A shallow site that mixes hydrophobic and charged groups asks a binder to cover nonpolar surface while leaving polar atoms with water or a partner. On this RidA family protein from Mesorhizobium, the site combines a helix, a nearby phenylalanine, and flanking acidic and basic side chains.

Target sequence: MAKIERFEKNERLSRIVVHNGTVYLSGLTADDKNTDTADQTQQILEKADALLRSVGADRSKLLLAQIWLRDVEDFDAMNKAWVKWLDGAEPPARATVGATFALPEIRVEIQFTAAI

Starting minibinder, 73 residues: RSAVRAEERAEVGGKSARIQFVDMSDYVNVSLFLDGRFRGMLYLPLPKDDELSEEMEEAVVEFALEYLRREAQ

This is the structural model for those sequences.
Amino acid sequence: MAKIERFEKNERLSRIVVHNGTVYLSGLTADDKNTDTADQTQQILEKADALLRSVGADRSKLLLAQIWLRDVEDFDAMNKAWVKWLDGAEPPARATVGATFALPEIRVEIQFTAAI
Amino acid sequence: RSAVRAEERAEVGGKSARIQFVDMSDYVNVSLFLDGRFRGMLYLPLPKDDELSEEMEEAVVEFALEYLRREAQ
Repeated sequence: MAKIERFEKNERLSRIVVHNGTVYLSGLTADDKNTDTADQTQQILEKADALLRSVGADRSKLLLAQIWLRDVEDFDAMNKAWVKWLDGAEPPARATVGATFALPEIRVEIQFTAAI
Repeated sequence: RSAVRAEERAEVGGKSARIQFVDMSDYVNVSLFLDGRFRGMLYLPLPKDDELSEEMEEAVVEFALEYLRREAQ
């Protein structure tokens, strides 16, 4: 059985889990939450770039993205930032749904899985 | 565009070692590669406004190379 490697962990979660050539990231939210959904999405995508690079991956190696929106009417705004960020890279399997977040300032959360 | 703050390359046990300092805002992930494969990562607390001193970089690289030498066996 391949070894499970965990990084950036605390008592509740690991931000990064690597197993069998696959990286699983914890759900990402924006650091500056006093912004709209498009801006929060961009912050998440930048954080994802840095985390993926840390393990030798990048956006072209995405396998799965799960997206939660506080307001499903923000789909187009989120999607515009997403498509611009992909910049022609092959897209992952993706799901987008509405959600209630533990913190009211969160407008979007994205969880990524990628190959390394 | 690039979150890479610094990068060092060396040869370890006949393999190509790469040590990459990836900026994460108030810390740095020190990512370790052998022959292009990810082999591990170290946490370096470094606030975004602070510089990575030559002395700190050298100490981290020395530790990382020792780690990678064991991985290359």

All structures and binding effects here are computed and await experimental testing.

Initially, binder A3, V4, Q20, V22 and M24 lie along the target helix from A50 to S54, while binder F33, F38 and M41 together cover target F7 and S54 through G56. Binder Y27, N29 and S31 supply hydrogen bonds to target E8 or S54. Each mutant carries edits to the current lead, the best binder so far, and is compared with it.

With M24->R and F38->R, predicted affinity for the target falls sharply. In the lead, M24 rests on target A50 and L51, and F38 on target F7 and V55. The mutant cannot be placed reliably, but charged groups would plausibly suit both nonpolar patches poorly.

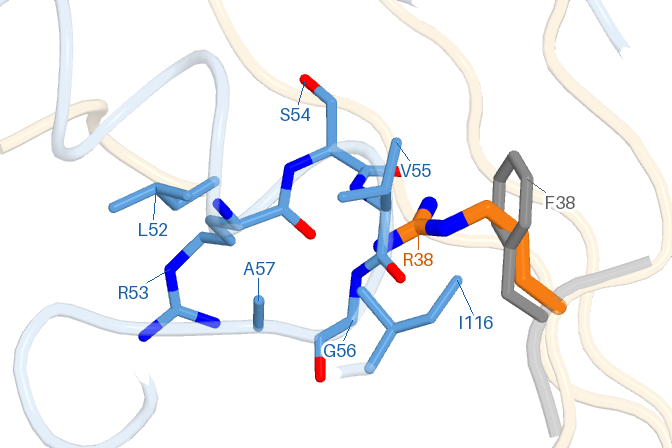
F38->R overlaid on the lead's pose near target S54, V55 and I116, with the old side chain gray, the new one orange and target residues blue. The close-ups each come from a single predicted structure, whose polar contacts are dashed; the text goes by what most predictions agree on, which may be fewer bonds.

The modelled interaction between the target and the F33->D, G40->V mutant suffers greatly. The lead's F33 covers target V55 and G56, whereas G40 only grazes target F7. No dependable pose emerges; either trading the ring for an acid or adding bulk at the glycine could be responsible.

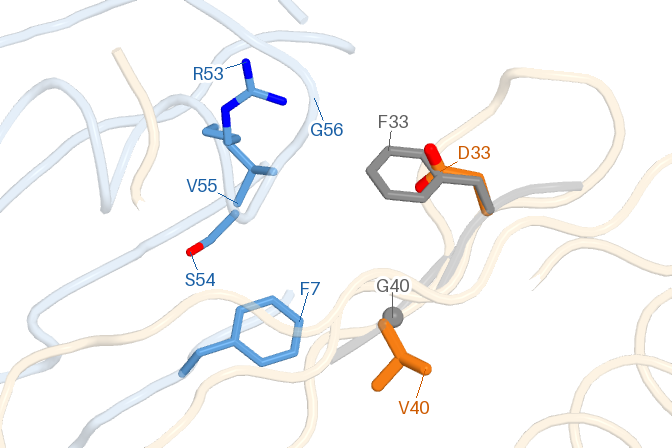
F33->D and G40->V overlaid on the lead's pose, with target F7, V55 and G56.

Together, G40->S and Y43->S make for a better predicted binder, which becomes the current lead. Like the glycine, S40 brushes target F7, and S43 just reaches target E8 where the tyrosine had no stable contact. These marginal contacts do not explain the gain.

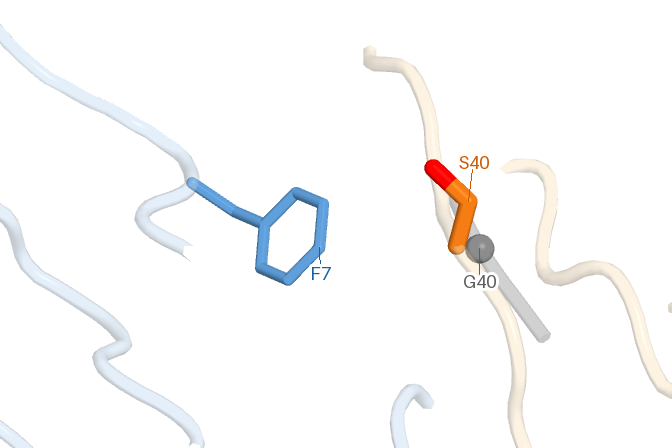
G40->S beside target F7.

After N29->V and F38->W, computed affinity is much lower. Valine cannot reproduce the hydrogen bonds from N29 to target E8 and S54, and tryptophan may be too large for the space at target F7 and V55. Without a reliable pose, both explanations remain tentative.

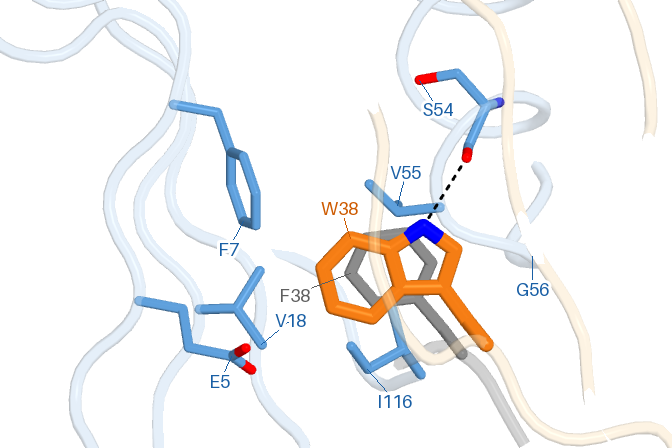
F38->W amid target F7, V18, V55 and I116.

The S2->D, N29->L mutant's predicted affinity is roughly maintained, and the lead stands. L29 gives up both hydrogen bonds but still lies against target E8 and S54, while position 2 loses its faint contact with target R53. Elsewhere, binder Q20 loses a hydrogen bond, S25 gains one to target D31, and A3 and V22 gain helix contacts, so the changes may offset each other.

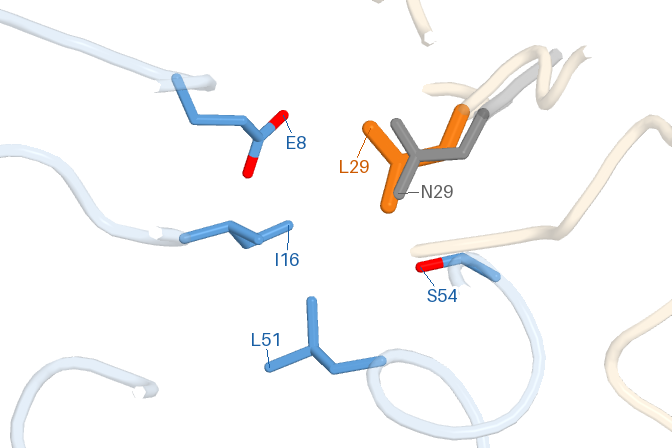
N29->L with target E8, I16, L51 and S54.

With Q20->H and N29->S, the predicted interaction suffers badly. The lead's Q20 hydrogen-bonds to the backbone of target R53, and N29 bridges target E8 and S54. Serine may be too short for that bridge, and histidine may miss the backbone, although the mutant's placement is uncertain.

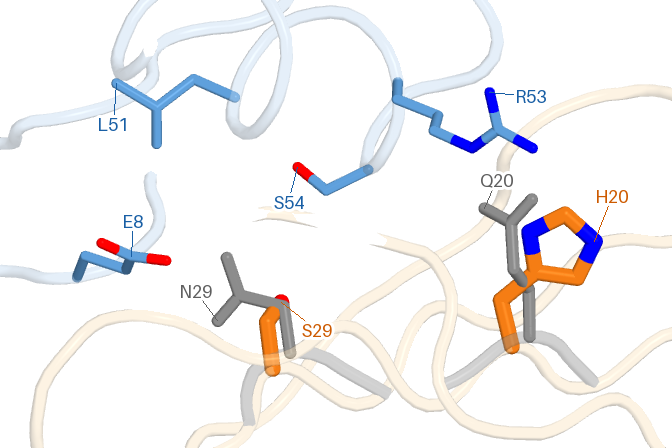
N29->S and Q20->H with target E8, L51, R53 and S54.

After Y27->S and M41->S, expected affinity is far lower. In the lead, Y27 both lies against target E8 and hydrogen-bonds to it, while M41 touches target F7, E8, I16 and S54. Two serines probably leave much of this surface uncovered, and no trustworthy complex is obtained.

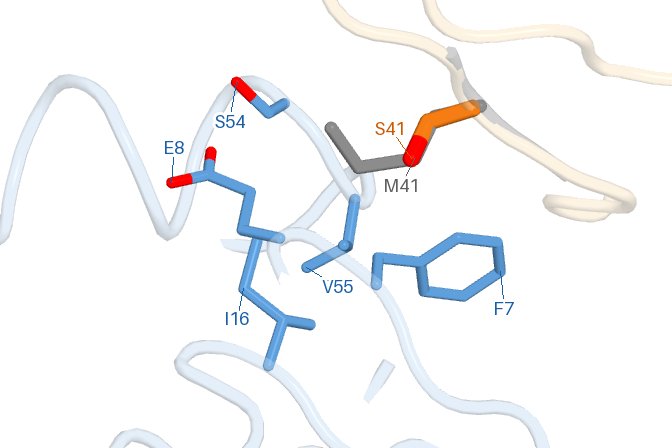
M41->S overlaid on the lead's pose, with target F7, E8, I16 and S54.

Against the target, Q20->L and S25->R make for a better modelled binder, and both are kept. Position 20 exchanges its hydrogen bond for packing against target R53, whose methylene groups can accommodate a leucine. R25 lightly touches target D31 where serine had no lasting contact, possibly adding electrostatic attraction. Neither contribution is isolated.

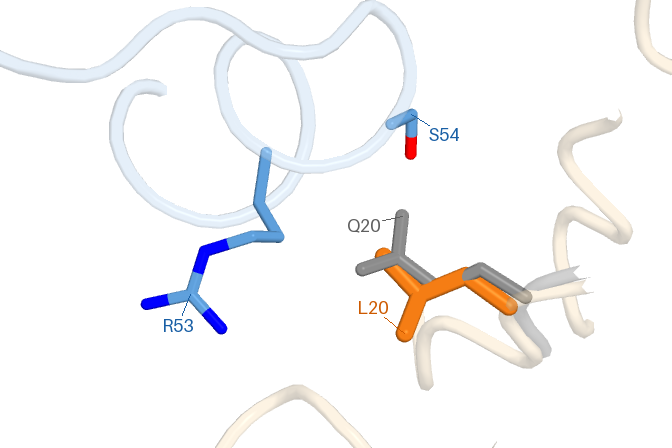
Q20->L beside target R53 and S54.

The R25->F, N29->Q mutant's computed affinity decreases steeply. Q29 retains hydrogen bonds to target E8 and S54, and F25 sits more closely on target D31 than arginine does. However, packing is lost between position 29 and target S54, and between binder L20 and target R53. Preserving hydrogen bonds is evidently insufficient.

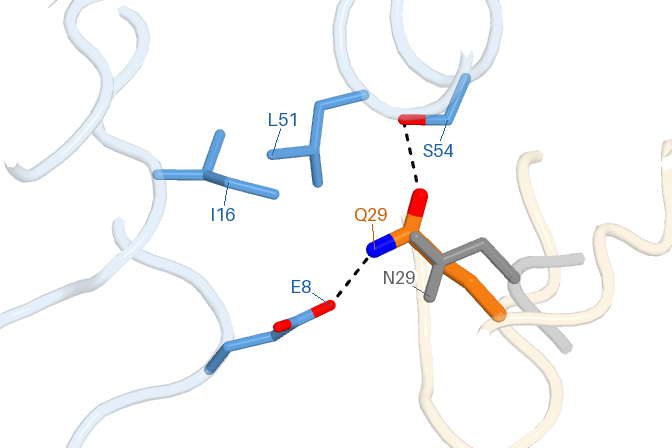
N29->Q with target E8, I16, L51 and S54.

The predicted interaction suffers severely with V22->A, M24->S and F38->L. The original side chains collectively cover target A50, L51, S54, V55 and F7. All three replacements are smaller, suggesting a loss of hydrophobic burial, though the mutant has no well-defined binding mode.

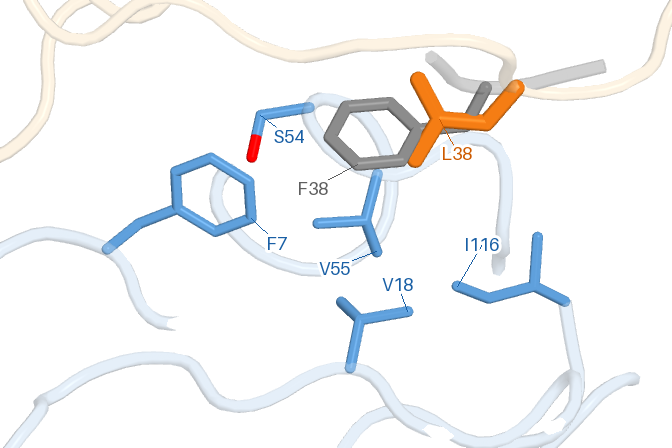
F38->L near target F7, V18, V55 and I116.

After R1->A, R25->K and F38->Y, modelled affinity is much lower. Position 1 gains a backbone hydrogen bond with target R53, K25 loses the light contact with target D31, and Y38 still covers target F7 and V55. The contacts hardly explain so large a drop; a hydroxyl in nonpolar surroundings is one possible cost.

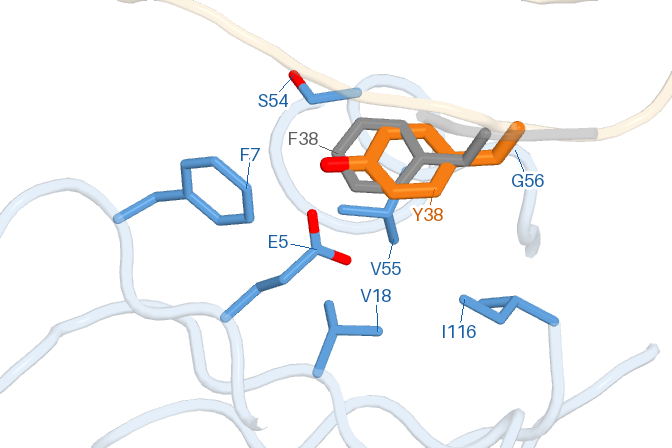
F38->Y near target F7, V18, V55 and I116.

Combining R25->S, Y27->K and S40->G makes for a far worse predicted binder. K27 replaces tyrosine's hydrogen bond to target E8 with a salt bridge, but also approaches target R15, where repulsion may cancel the benefit. Positions 25 and 40 remain marginal contacts, and binder L20 loses its packing against target R53.

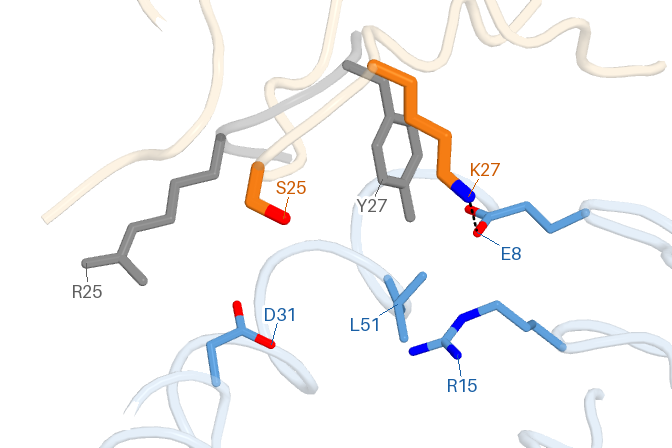
Y27->K and R25->S with target E8, R15, D31 and L51.

The A3->P, M41->L, V60->A mutant's predicted affinity increases, making it the current lead. P3 keeps the contact with target A50 and adds target R53, which binder L20 releases. L41 retains target F7 but not I16 or S54, and position 60 stays off the interface. Proline may stiffen its loop, but the gain cannot be assigned to one edit.

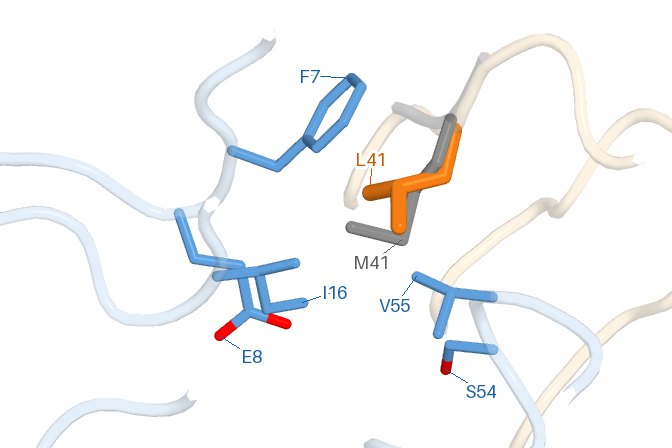
M41->L with target F7, I16 and S54.

With F33->M, F38->L and L41->E, the computed interaction suffers heavily. The lead's residues cover target F7, V55 and G56, whereas the mutant cannot be positioned with confidence. Removing two rings and introducing a carboxylate probably disrupts this hydrophobic cluster.

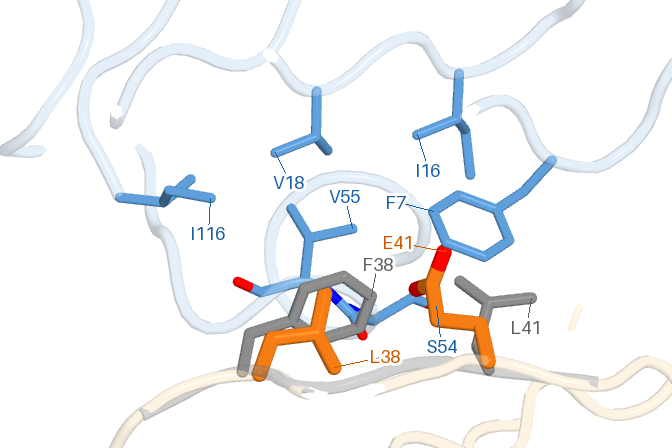
F38->L and L41->E overlaid on the lead's pose, with target F7, I16 and V55.

After D23->R and L44->V, expected affinity is about the same, and neither edit is adopted. Position 23 still skims target A50, and position 44 has no persistent contact. Binder L20 replaces P3 against target R53, and binder R25 settles onto target D31, with little apparent net effect.

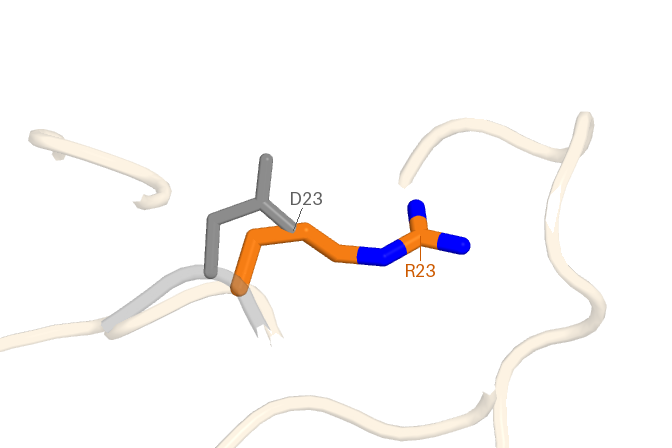
D23->R, with no target residue close enough to draw.

Against the target, Y27->D and F38->M make for a much worse predicted binder. M38 preserves contact with target F7 and V55, but D27 disengages from target E8, plausibly through repulsion between acids. Binder N29 also loses its hydrogen bond to target E8 and its packing against target S54. New contacts from binder R25 and L41 apparently do not compensate.

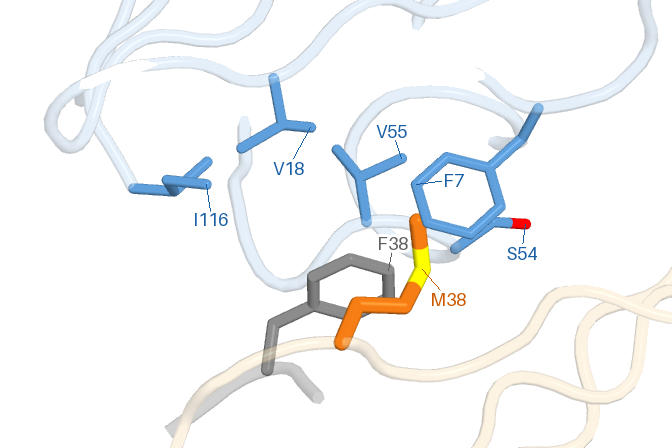
F38->M near target F7, V18, V55 and I116.

The S2->D, D23->R, R39->K mutant's modelled affinity increases, and all three edits are carried forward. Previously unengaged, position 2 forms a salt bridge with target R53 as binder P3 leaves that residue. Positions 23 and 39 still only graze target A50 and E5, while binder R25 gains packing against target D31. The salt bridge may help, but appears to depend on context, since the earlier S2->D mutant lacks it.

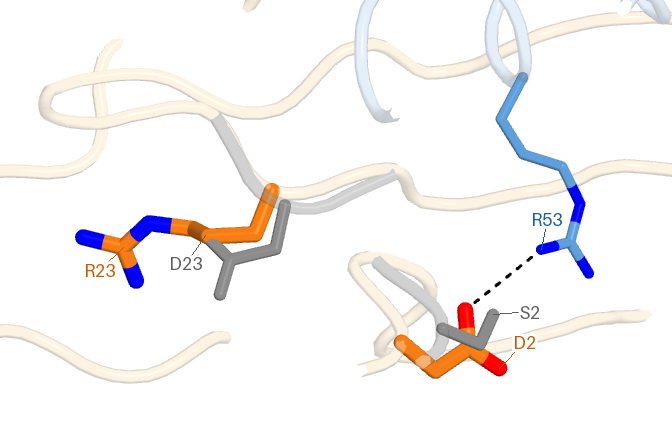
S2->D and D23->R with target R53.

The predicted interaction between the target and the Y27->R, S53->P mutant suffers, and the lead is retained. Like lysine, R27 trades tyrosine's hydrogen bond for a salt bridge to target E8 and may be repelled by nearby target R15. Binder N29 loses packing against target S54, while binder position 53 remains outside the interface.

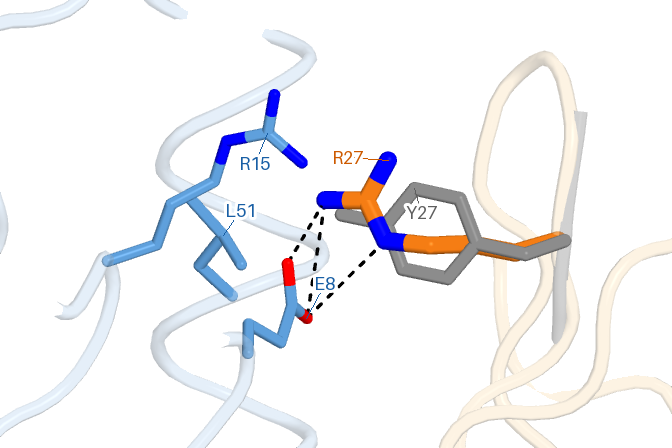
Y27->R with target E8, R15 and L51.

The best design overall carries S2->D, A3->P, Q20->L, D23->R, S25->R, R39->K, G40->S, M41->L, Y43->S and V60->A. It is predicted to bind far better than the starting design, through a confidently modelled interface.

Final sequence: RDPVRAEERAEVGGKSARILFVRMRDYVNVSLFLDGRFKSLLSLPLPKDDELSEEMEEAAVEFALEYLRREAQ

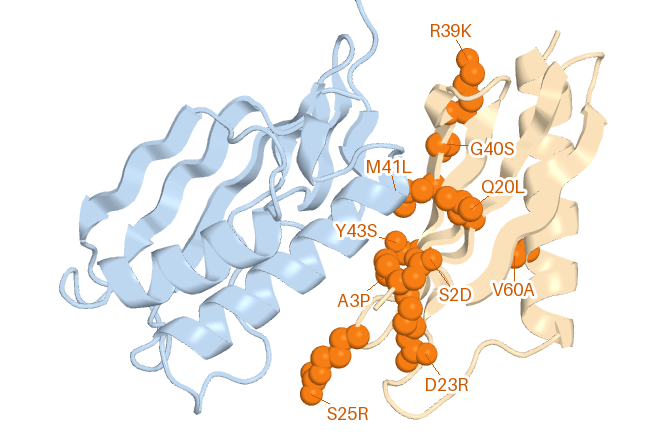
The final complex, with the target pale blue, the binder pale orange and side chains that differ from the start as orange spheres.

For this target, the predictions favor a hydrophobic face with neutral hydrogen-bonding groups set into it. Binder F33 and F38, with leucine or methionine at 41, cover target F7, V55 and G56, while binder P3, V22 and M24 cover target A50 and L51. Binder Y27, N29 and S31 provide the polar partners for target E8 and S54, although leucine at 29 is tolerated in one combination. At the rim, the favored design places an acid at binder position 2 near target R53 and an arginine at 25 near target D31.

The predictions disfavor charging or broadly shrinking the hydrophobic face, putting either charge at binder position 27 near target E8 and R15, and replacing binder F38, even with another aromatic residue. Because every mutant combines edits, these preferences for individual positions remain inferences.